# Recognizing a phenylalanine-rich loop and its neighboring strand

A loop phenylalanine, touched by side chains from two strands of the binder, is the most distinctive residue of this site. The target is a bacterial transferase hexapeptide repeat protein, possibly a single domain of it, and its partner is a 63-residue minibinder. All structures and binding effects described here are computed rather than measured.

Target sequence: MDSIPFFPHGFTGVFISNGAKIGKNCIIFQQVTISSNTIKGHPKFGSPTIGNNVYIGAGAKIIGNIKIGDNCRIGANAVVVTDIEPNTVAVPETRLIIKKNILDNKFYSKRNNKWGYYDFNKEKFVSCQ

Starting binder: GRRLTRNVQYAPSATHDEKVDIGRAALAEFVKEVKRLGIDGDIQLSDNPDNSSTFEIVDRSDQ

This is the structural model for those sequences.
């Protein structure tokens, strides 16, 4: 870590390889992992090199001997395992699956050895069996 | 194997921005010590419920 980043939301869940190189004016949010690839013989074995003025969103994972160019923005929960050109925004893509029917999102739990769920209309636990 | 740990206790009156600045300065000192001792490992950072932060590194040979 060649320069100490700014941590706007503190250190919770932050993990940084000592071998990682981080340039000036970087921002690291909570739950970011900047870690080495330790698989012997792997093409990306080693730790990341991160350039200057890089913004790293919450939960992002930057893994292996890769280079993140200057002035990049790494979006929240992005998983980066390859080099990123300067002036690039890397974001995860969320696959959307549109459903036509109402999903059963009840939280099923076991009470008195019976499976059931809380019924918000009845305001009580109801058993399935 | 070697383990280096640093704890930073913040004053009860410290604002969020003050904690960010104090924590960053303490991390800078911790990183300098890690380099001086030649410890090879990953730095784990955490904020604790008792209004403190902890930095820790364990020598990779001990993992």
């Amino acid at each position: 870590m060649d320069s100490i980043p700014f941590f706007p939301h503190g250190f919770t869940g932050v993990f940084i390889s000592n071998g990682a190189k981080i340039g000036k004016n970087c921002i690291i949010f909570q739950q970011v992992t900047i870690s080495s690839n330790t698989i012997k013989g792997h093409p990306k074995f080693g730790s990341p090199t991160i350039g200057n003025n890089v913004y790293i969103g919450a939960g992002a994972k930057i893994i292996g001997n890769i280079k993140i160019g200057d002035n990049c923005r790494i979006g929240a929960n992005a998983v980066v395992v390859t080099d990123i050109e300067p002036n690039t925004v890397a974001v995860p893509e969320t696959r959307l699956i549109i459903k036509k029917n109402i999903l059963d999102n009840k939280f099923y739990s076991k009470r008195n050895n019976k499976w059931g769920y809380y019924d918000f209309n009845k305001e009580k636990f109801v058993s399935c069996q | 194997g070697r383990r280096l740990t640093r704890n930073v206790q913040y004053a009860p009156s410290a604002t969020h921005d003050e904690k960010v600045d104090i924590g960053r300065a303490a991390l800078a000192e911790f990183v300098k010590e890690v380099k001086r001792l030649g410890i090879d490992g990953d730095i784990q950072l955490s904020d604790n419920p008792d209004n403190s932060s902890t930095f820790e590194i364990v020598d990779r040979s001990d993992q």

That phenylalanine is target F11, contacted by binder L45, D47, S53 and F55. The binder's first helix follows the target loop from M1 to P8, while its second strand pairs with the backbone of target V14 and I16. Each candidate modifies the incumbent, the best design so far. Residues belong to the binder unless marked as the target's.

## The helix and the adjoining sheet

The first candidate carries H16->R, at a helix position that hydrogen-bonds to the backbone of target P8. Its rank is essentially unchanged, so the starting design stays. Arginine makes the same bond, suggesting that either donor serves.

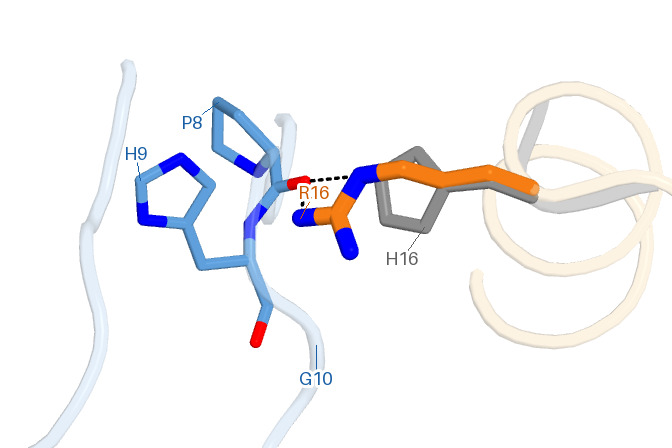
H16->R near target P8, H9 and G10, with the old side chain gray, the new one orange and target residues blue. Dashes in these pictures mark polar contacts in a single prediction; only those that persist from model to model count as bonds in the text.

In I39->V/D42->G/F55->Q, loop residue I39 starts with a backbone hydrogen bond to target N18. In the sheet, D42 touches target F15 and bonds to target S17, while F55 meets target F11. Predicted affinity falls sharply. No reliable binding arrangement emerges; glycine may loosen the strand, and glutamine removes an aromatic partner for the target's ring.

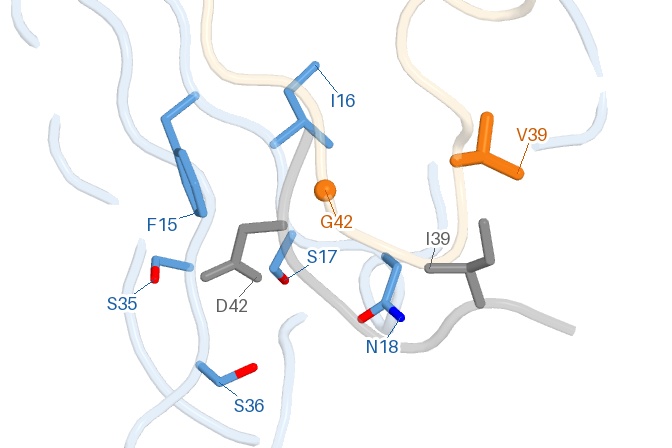
D42->G and I39->V beside target F15, S17 and N18.

V20->Q/A28->R/V34->A alters helix positions that respectively touch target F6, touch target I4 and graze target N18. This candidate ranks far higher and becomes the incumbent. Q20 contacts target F6 and F7 and hydrogen-bonds to the latter's backbone, while R28 and A34 keep their predecessors' contacts. Elsewhere, R24 gains target P5, L45 gains target F7, and V31 loses target I4. Glutamine plausibly helps by reaching a loop backbone group that valine cannot satisfy, though its contribution is not isolated.

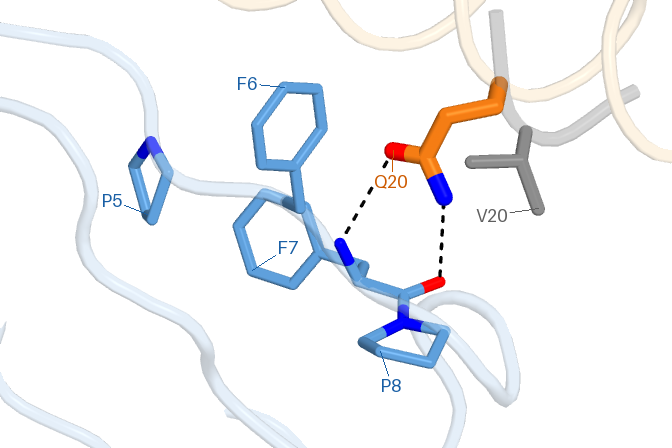
V20->Q alongside target P5, F6, F7 and P8.

A14->L/Q44->P/S53->A changes a loop residue with no lasting target contact and strand residues resting against target F15 and F11, respectively. The result ranks much lower. Both strand contacts persist and I43 adds one with target N18, so the contacts do not explain the drop. Proline, which lacks a backbone NH, may strain the pairing strand.

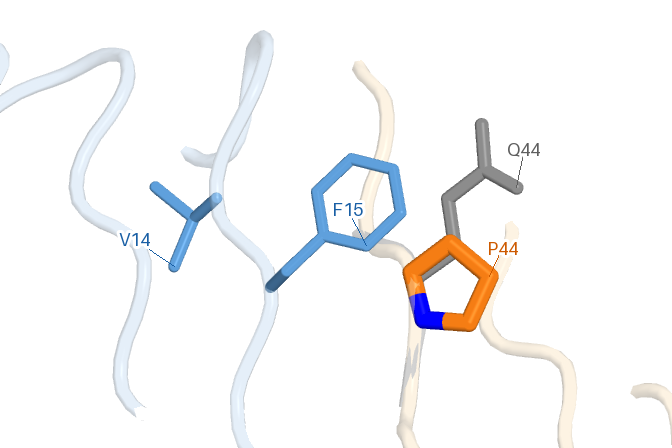
Q44->P beside target V14 and F15.

Next comes L27->I/I43->R/D47->S. Helix residue L27 lies against target I4 and F7, I43 pairs with the backbone of target I16, and D47 touches target F11 and bonds to its backbone. Predicted affinity falls steeply, and the binder cannot be placed with confidence. A charge replacing a hydrophobic strand residue is one possible cause, and serine's shorter reach is another.

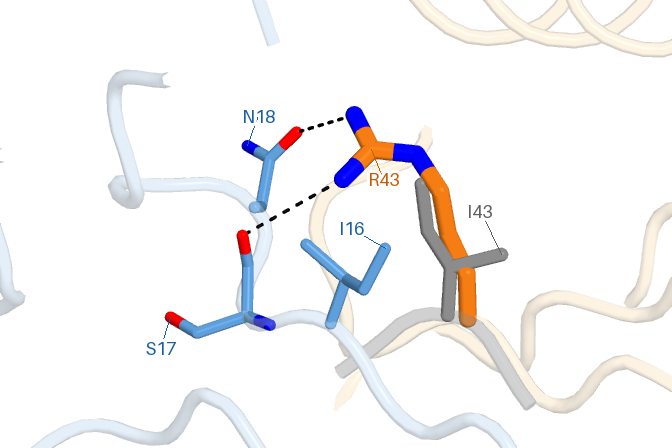
I43->R near target I16, S17 and N18.

## The helix along the target loop

Q20->L/R28->A/D40->H replaces the glutamine bonded to target F7, the arginine against target I4, and a loop aspartate without a regular partner. It ranks far below the incumbent, with an uncertain binding mode. Leucine cannot make glutamine's side-chain hydrogen bond, which may contribute.

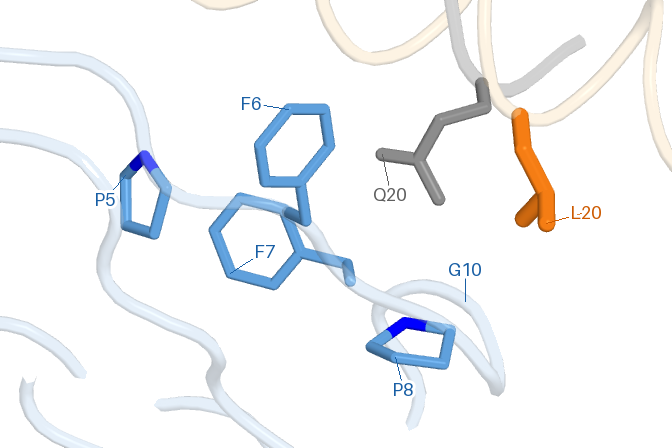
Q20->L near target F6, F7 and P8.

R24->M/D42->N/S53->A involves an arginine that lies along target I4, P5 and F6 and bonds to the backbone of the first two. In this incumbent, D42 touches target S17 and bonds to target S35, and S53 meets target F11. A large fall in predicted affinity follows, leaving no dependable geometry. Methionine retains much of arginine's length but none of its side-chain donors, a plausible liability alongside the other changes.

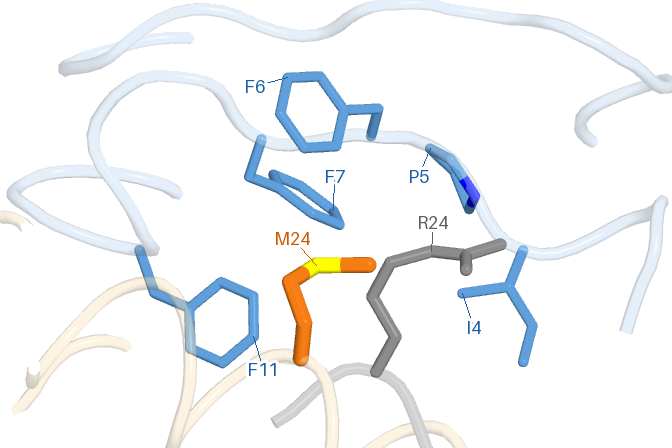
R24->M beside target I4, P5 and F6.

## The paired strand and the surroundings of target F11

Q44->E alone changes the strand residue lying against target F15. Predicted affinity rises, and E44 is carried forward. Glutamate keeps the same contact, so no new interaction explains the gain. Since the side chains are similar in shape, the added negative charge may be responsible.

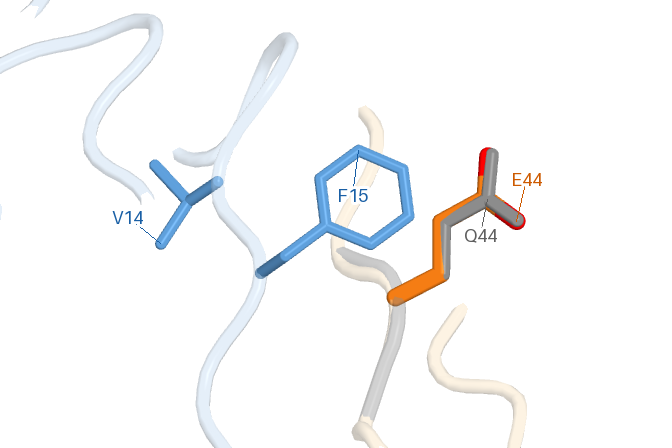
Q44->E next to target V14 and F15.

L27->K/I43->E/L45->G reaches across helix and strand. L27 touches target I4 and F7, I43 pairs with target I16, and L45 contacts target F7, F11 and V14 while pairing with the valine's backbone. The candidate ranks much lower and has no trustworthy placement. Adding charges and removing a leucine side chain probably dismantles the hydrophobic surface that receives the target's rings.

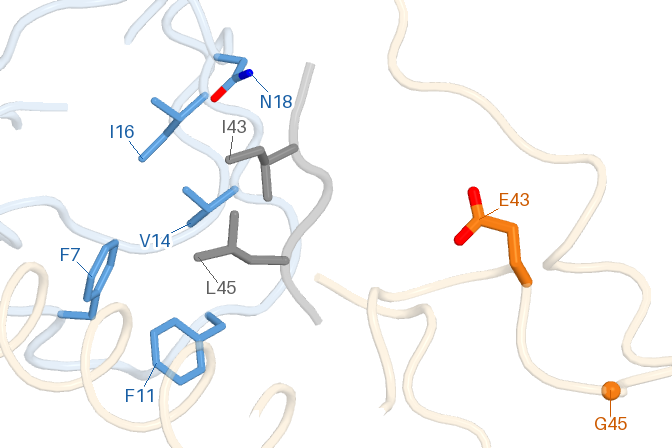
L45->G and I43->E, overlaid on the earlier design's pose, with target F7, F11, V14 and I16.

In Y10->H/R28->V/S53->D, the first-strand tyrosine only brushes target F11, R28 meets target I4, and S53 sits against target F11. Predicted affinity falls heavily, and the complex is poorly defined. Aspartate may be unwelcome beside the target's ring, and valine generally suits a helix less well than arginine.

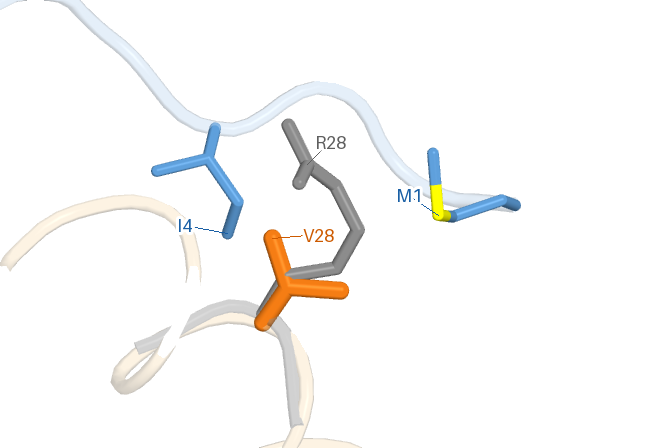
R28->V near target M1 and I4.

L45->F/S46->F/D47->M rewrites consecutive strand positions: L45 among target F7, F11 and V14, S46 at the fringe of target F11 and T12, and D47 bonded to the backbone of target F11. It ranks far lower. With no credible arrangement to inspect, crowding by the new rings and loss of aspartate's polar group remain conjectures.

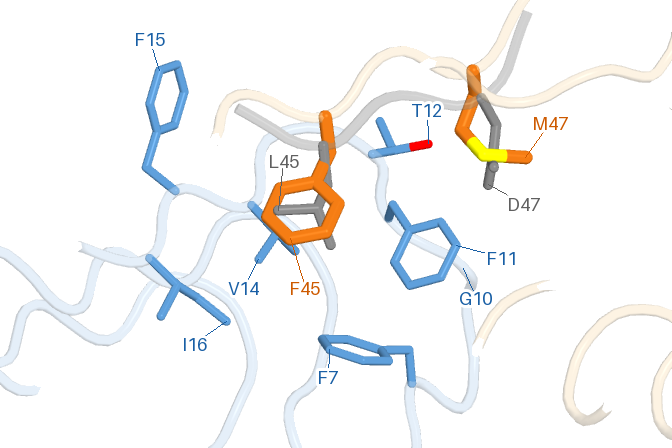
L45->F and D47->M among target F7, F11, T12 and V14.

I43->V shortens the residue whose backbone pairs with target I16. This candidate ranks lower. The backbone bond survives, so the explanation may lie in side-chain packing, where valine fills less space than isoleucine.

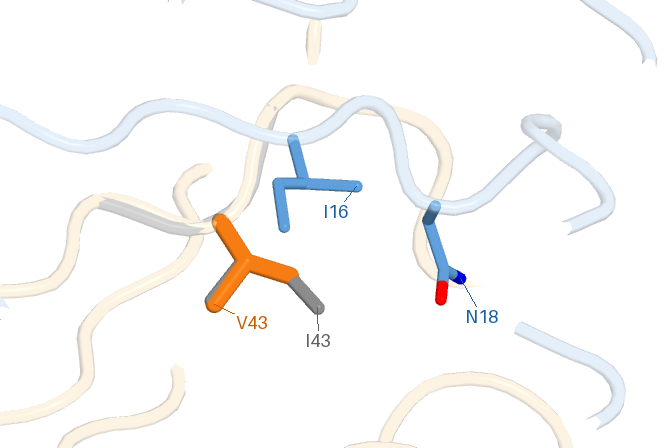
I43->V beside target I16 and N18.

F55->E replaces the third-strand ring that rests against target F11. Predicted affinity falls sharply, and the binder's position becomes uncertain. This substitution isolates position 55: a carboxylate is probably a poor replacement for a nonpolar ring, whether in meeting the target or in supporting the binder's fold.

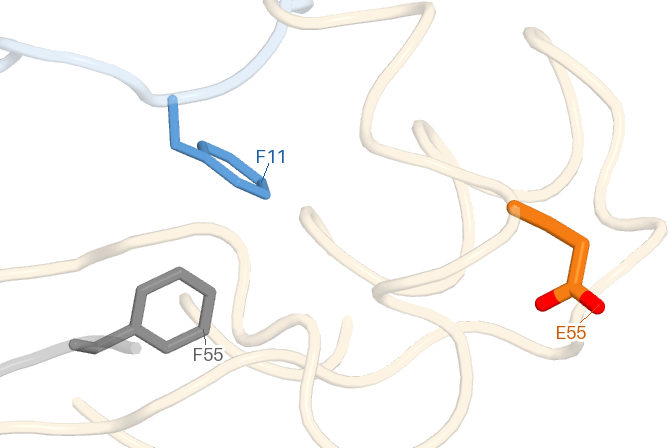
F55->E, superimposed on the earlier design's pose, with target F11.

Q20->Y/L45->Y/D47->L exchanges the residues bonded to the backbone of target F7 and F11, along with the leucine touching both phenylalanines. The candidate ranks far below the incumbent and yields no convincing complex. The tyrosines may be too bulky, and leucine at 47 offers no side-chain hydrogen bond.

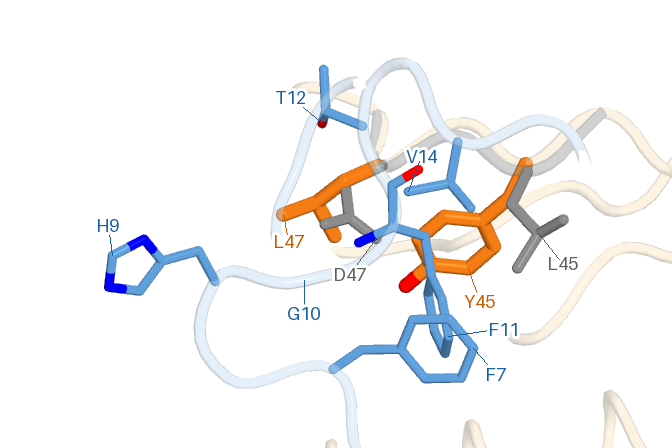
L45->Y and D47->L, placed on the earlier design's pose, with target F7, F11 and V14.

## The helix and loops around target N18

H16->R/R36->K/I39->L combines changes to the histidine bonded to target P8, a helix arginine with no persistent target contact, and the loop residue whose backbone bonds to target N18. Predicted affinity rises, and all three enter the incumbent. R16 and L39 preserve those bonds, and K36 remains unengaged. Elsewhere, loop residue R60 gains a hydrogen bond to target S36, while D42 loses contact with target S17. Because H16->R alone is neutral in the starting design, a loop adjustment involving L39 is plausible, but unproven.

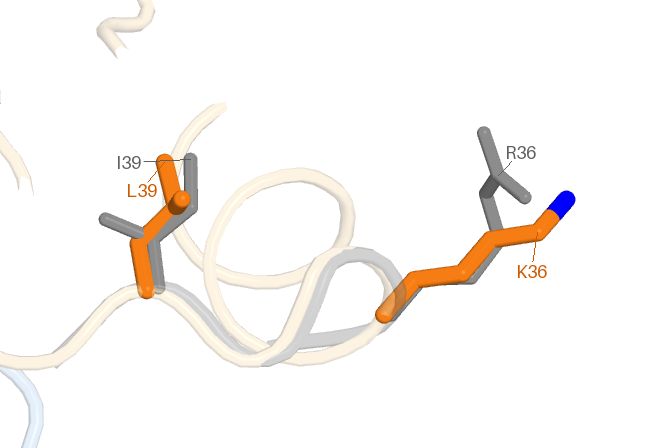
I39->L and R36->K, with no target residue near enough to draw.

Q20->L/A34->V/L39->I revisits the glutamine engaging target F6 and F7, the alanine skimming target N18, and the leucine bonded to that asparagine. It ranks much lower. V34 now rests against target N18, I39 keeps the backbone bond, and D42 regains target S17. However, L20 only grazes target F7, P8 and G10, and R60 loses target S36 and T38. The result again suggests that glutamine's hydrogen bond matters, although the R60 losses could also contribute.

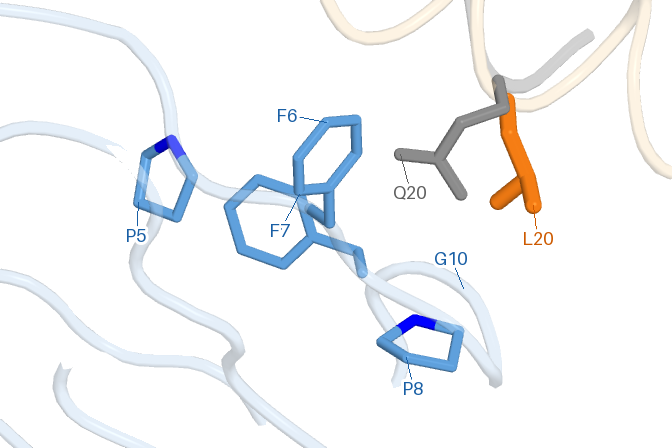
Q20->L with target F6, F7, P8 and G10.

In L27->V/I57->M/R60->M, L27 initially touches target I4 and F7, third-strand I57 meets target N18, and R60 bonds to target S36 and touches target T38. Predicted affinity falls by a wide margin. V27 contacts target I4 and F11, M57 scarcely reaches target N18, and M60 disengages. D42 gains target F15 but loses its bond to target S35, and V31 loses target M1. Weakening at both edges of the interface may account for the decline.

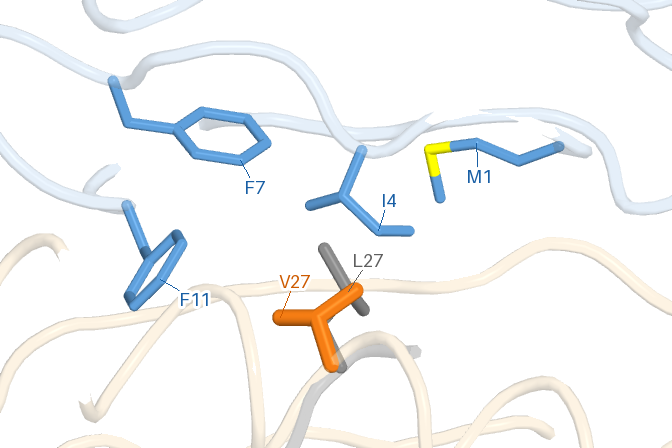
L27->V among target M1, I4, F7 and F11.

Y10->W/A34->S/L39->T changes residues in glancing contact with target F11 and N18, respectively, plus the leucine whose backbone bonds to target N18. This candidate ranks far lower. W10 has no lasting contact, while S34 and T39 retain the earlier ones. D42 gains target F15, but R24, I57 and R60 lose their packing with target P5, N18 and T38, respectively. Polar residues at 34 and 39 may unsettle the junction of helix and loop.

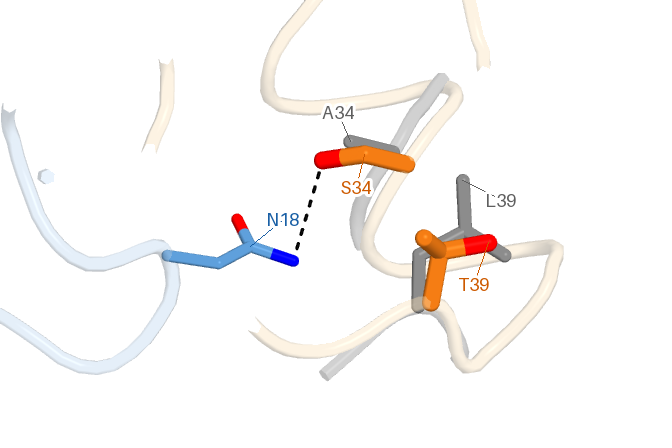
L39->T and A34->S near target N18.

## The interface as a whole

The best design is V20->Q/A28->R/V34->A/Q44->E/H16->R/R36->K/I39->L. It ranks far higher than the start, and its interface is predicted with confidence.

Final binder: GRRLTRNVQYAPSATRDEKQDIGRAALREFVKEAKKLGLDGDIELSDNPDNSSTFEIVDRSDQ

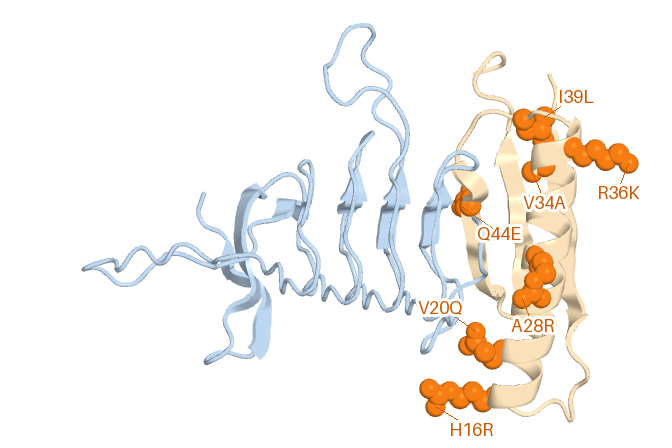
The final complex, with the target pale blue, the binder pale orange and side chains that differ from the start as orange spheres.

The predictions favor a helix that offers long hydrogen-bond donors to the target loop's backbone: R24 for target I4 and P5, Q20 for target F7, and arginine or histidine at 16 for target P8. They also favor a hydrophobic bed of L27, L45 and F55 for target F7 and F11, edged by small S53 and hydrogen-bonding D47.

Along the target strand, the preferred design pairs its backbone through G41, I43 and L45, with isoleucine over valine at 43 and glutamate over glutamine at 44. L39 and I57 meet target N18, while polar D42 and R60 reach target S35 and S36. Single substitutions support the preferences at 43, 44 and 55; the rest are inferred from contacts and combined changes.

The predictions disfavor candidates that put charge into the hydrophobic positions, add glycine or proline to the pairing strand, place an aromatic ring at 45, or remove the donors at 20 and 24.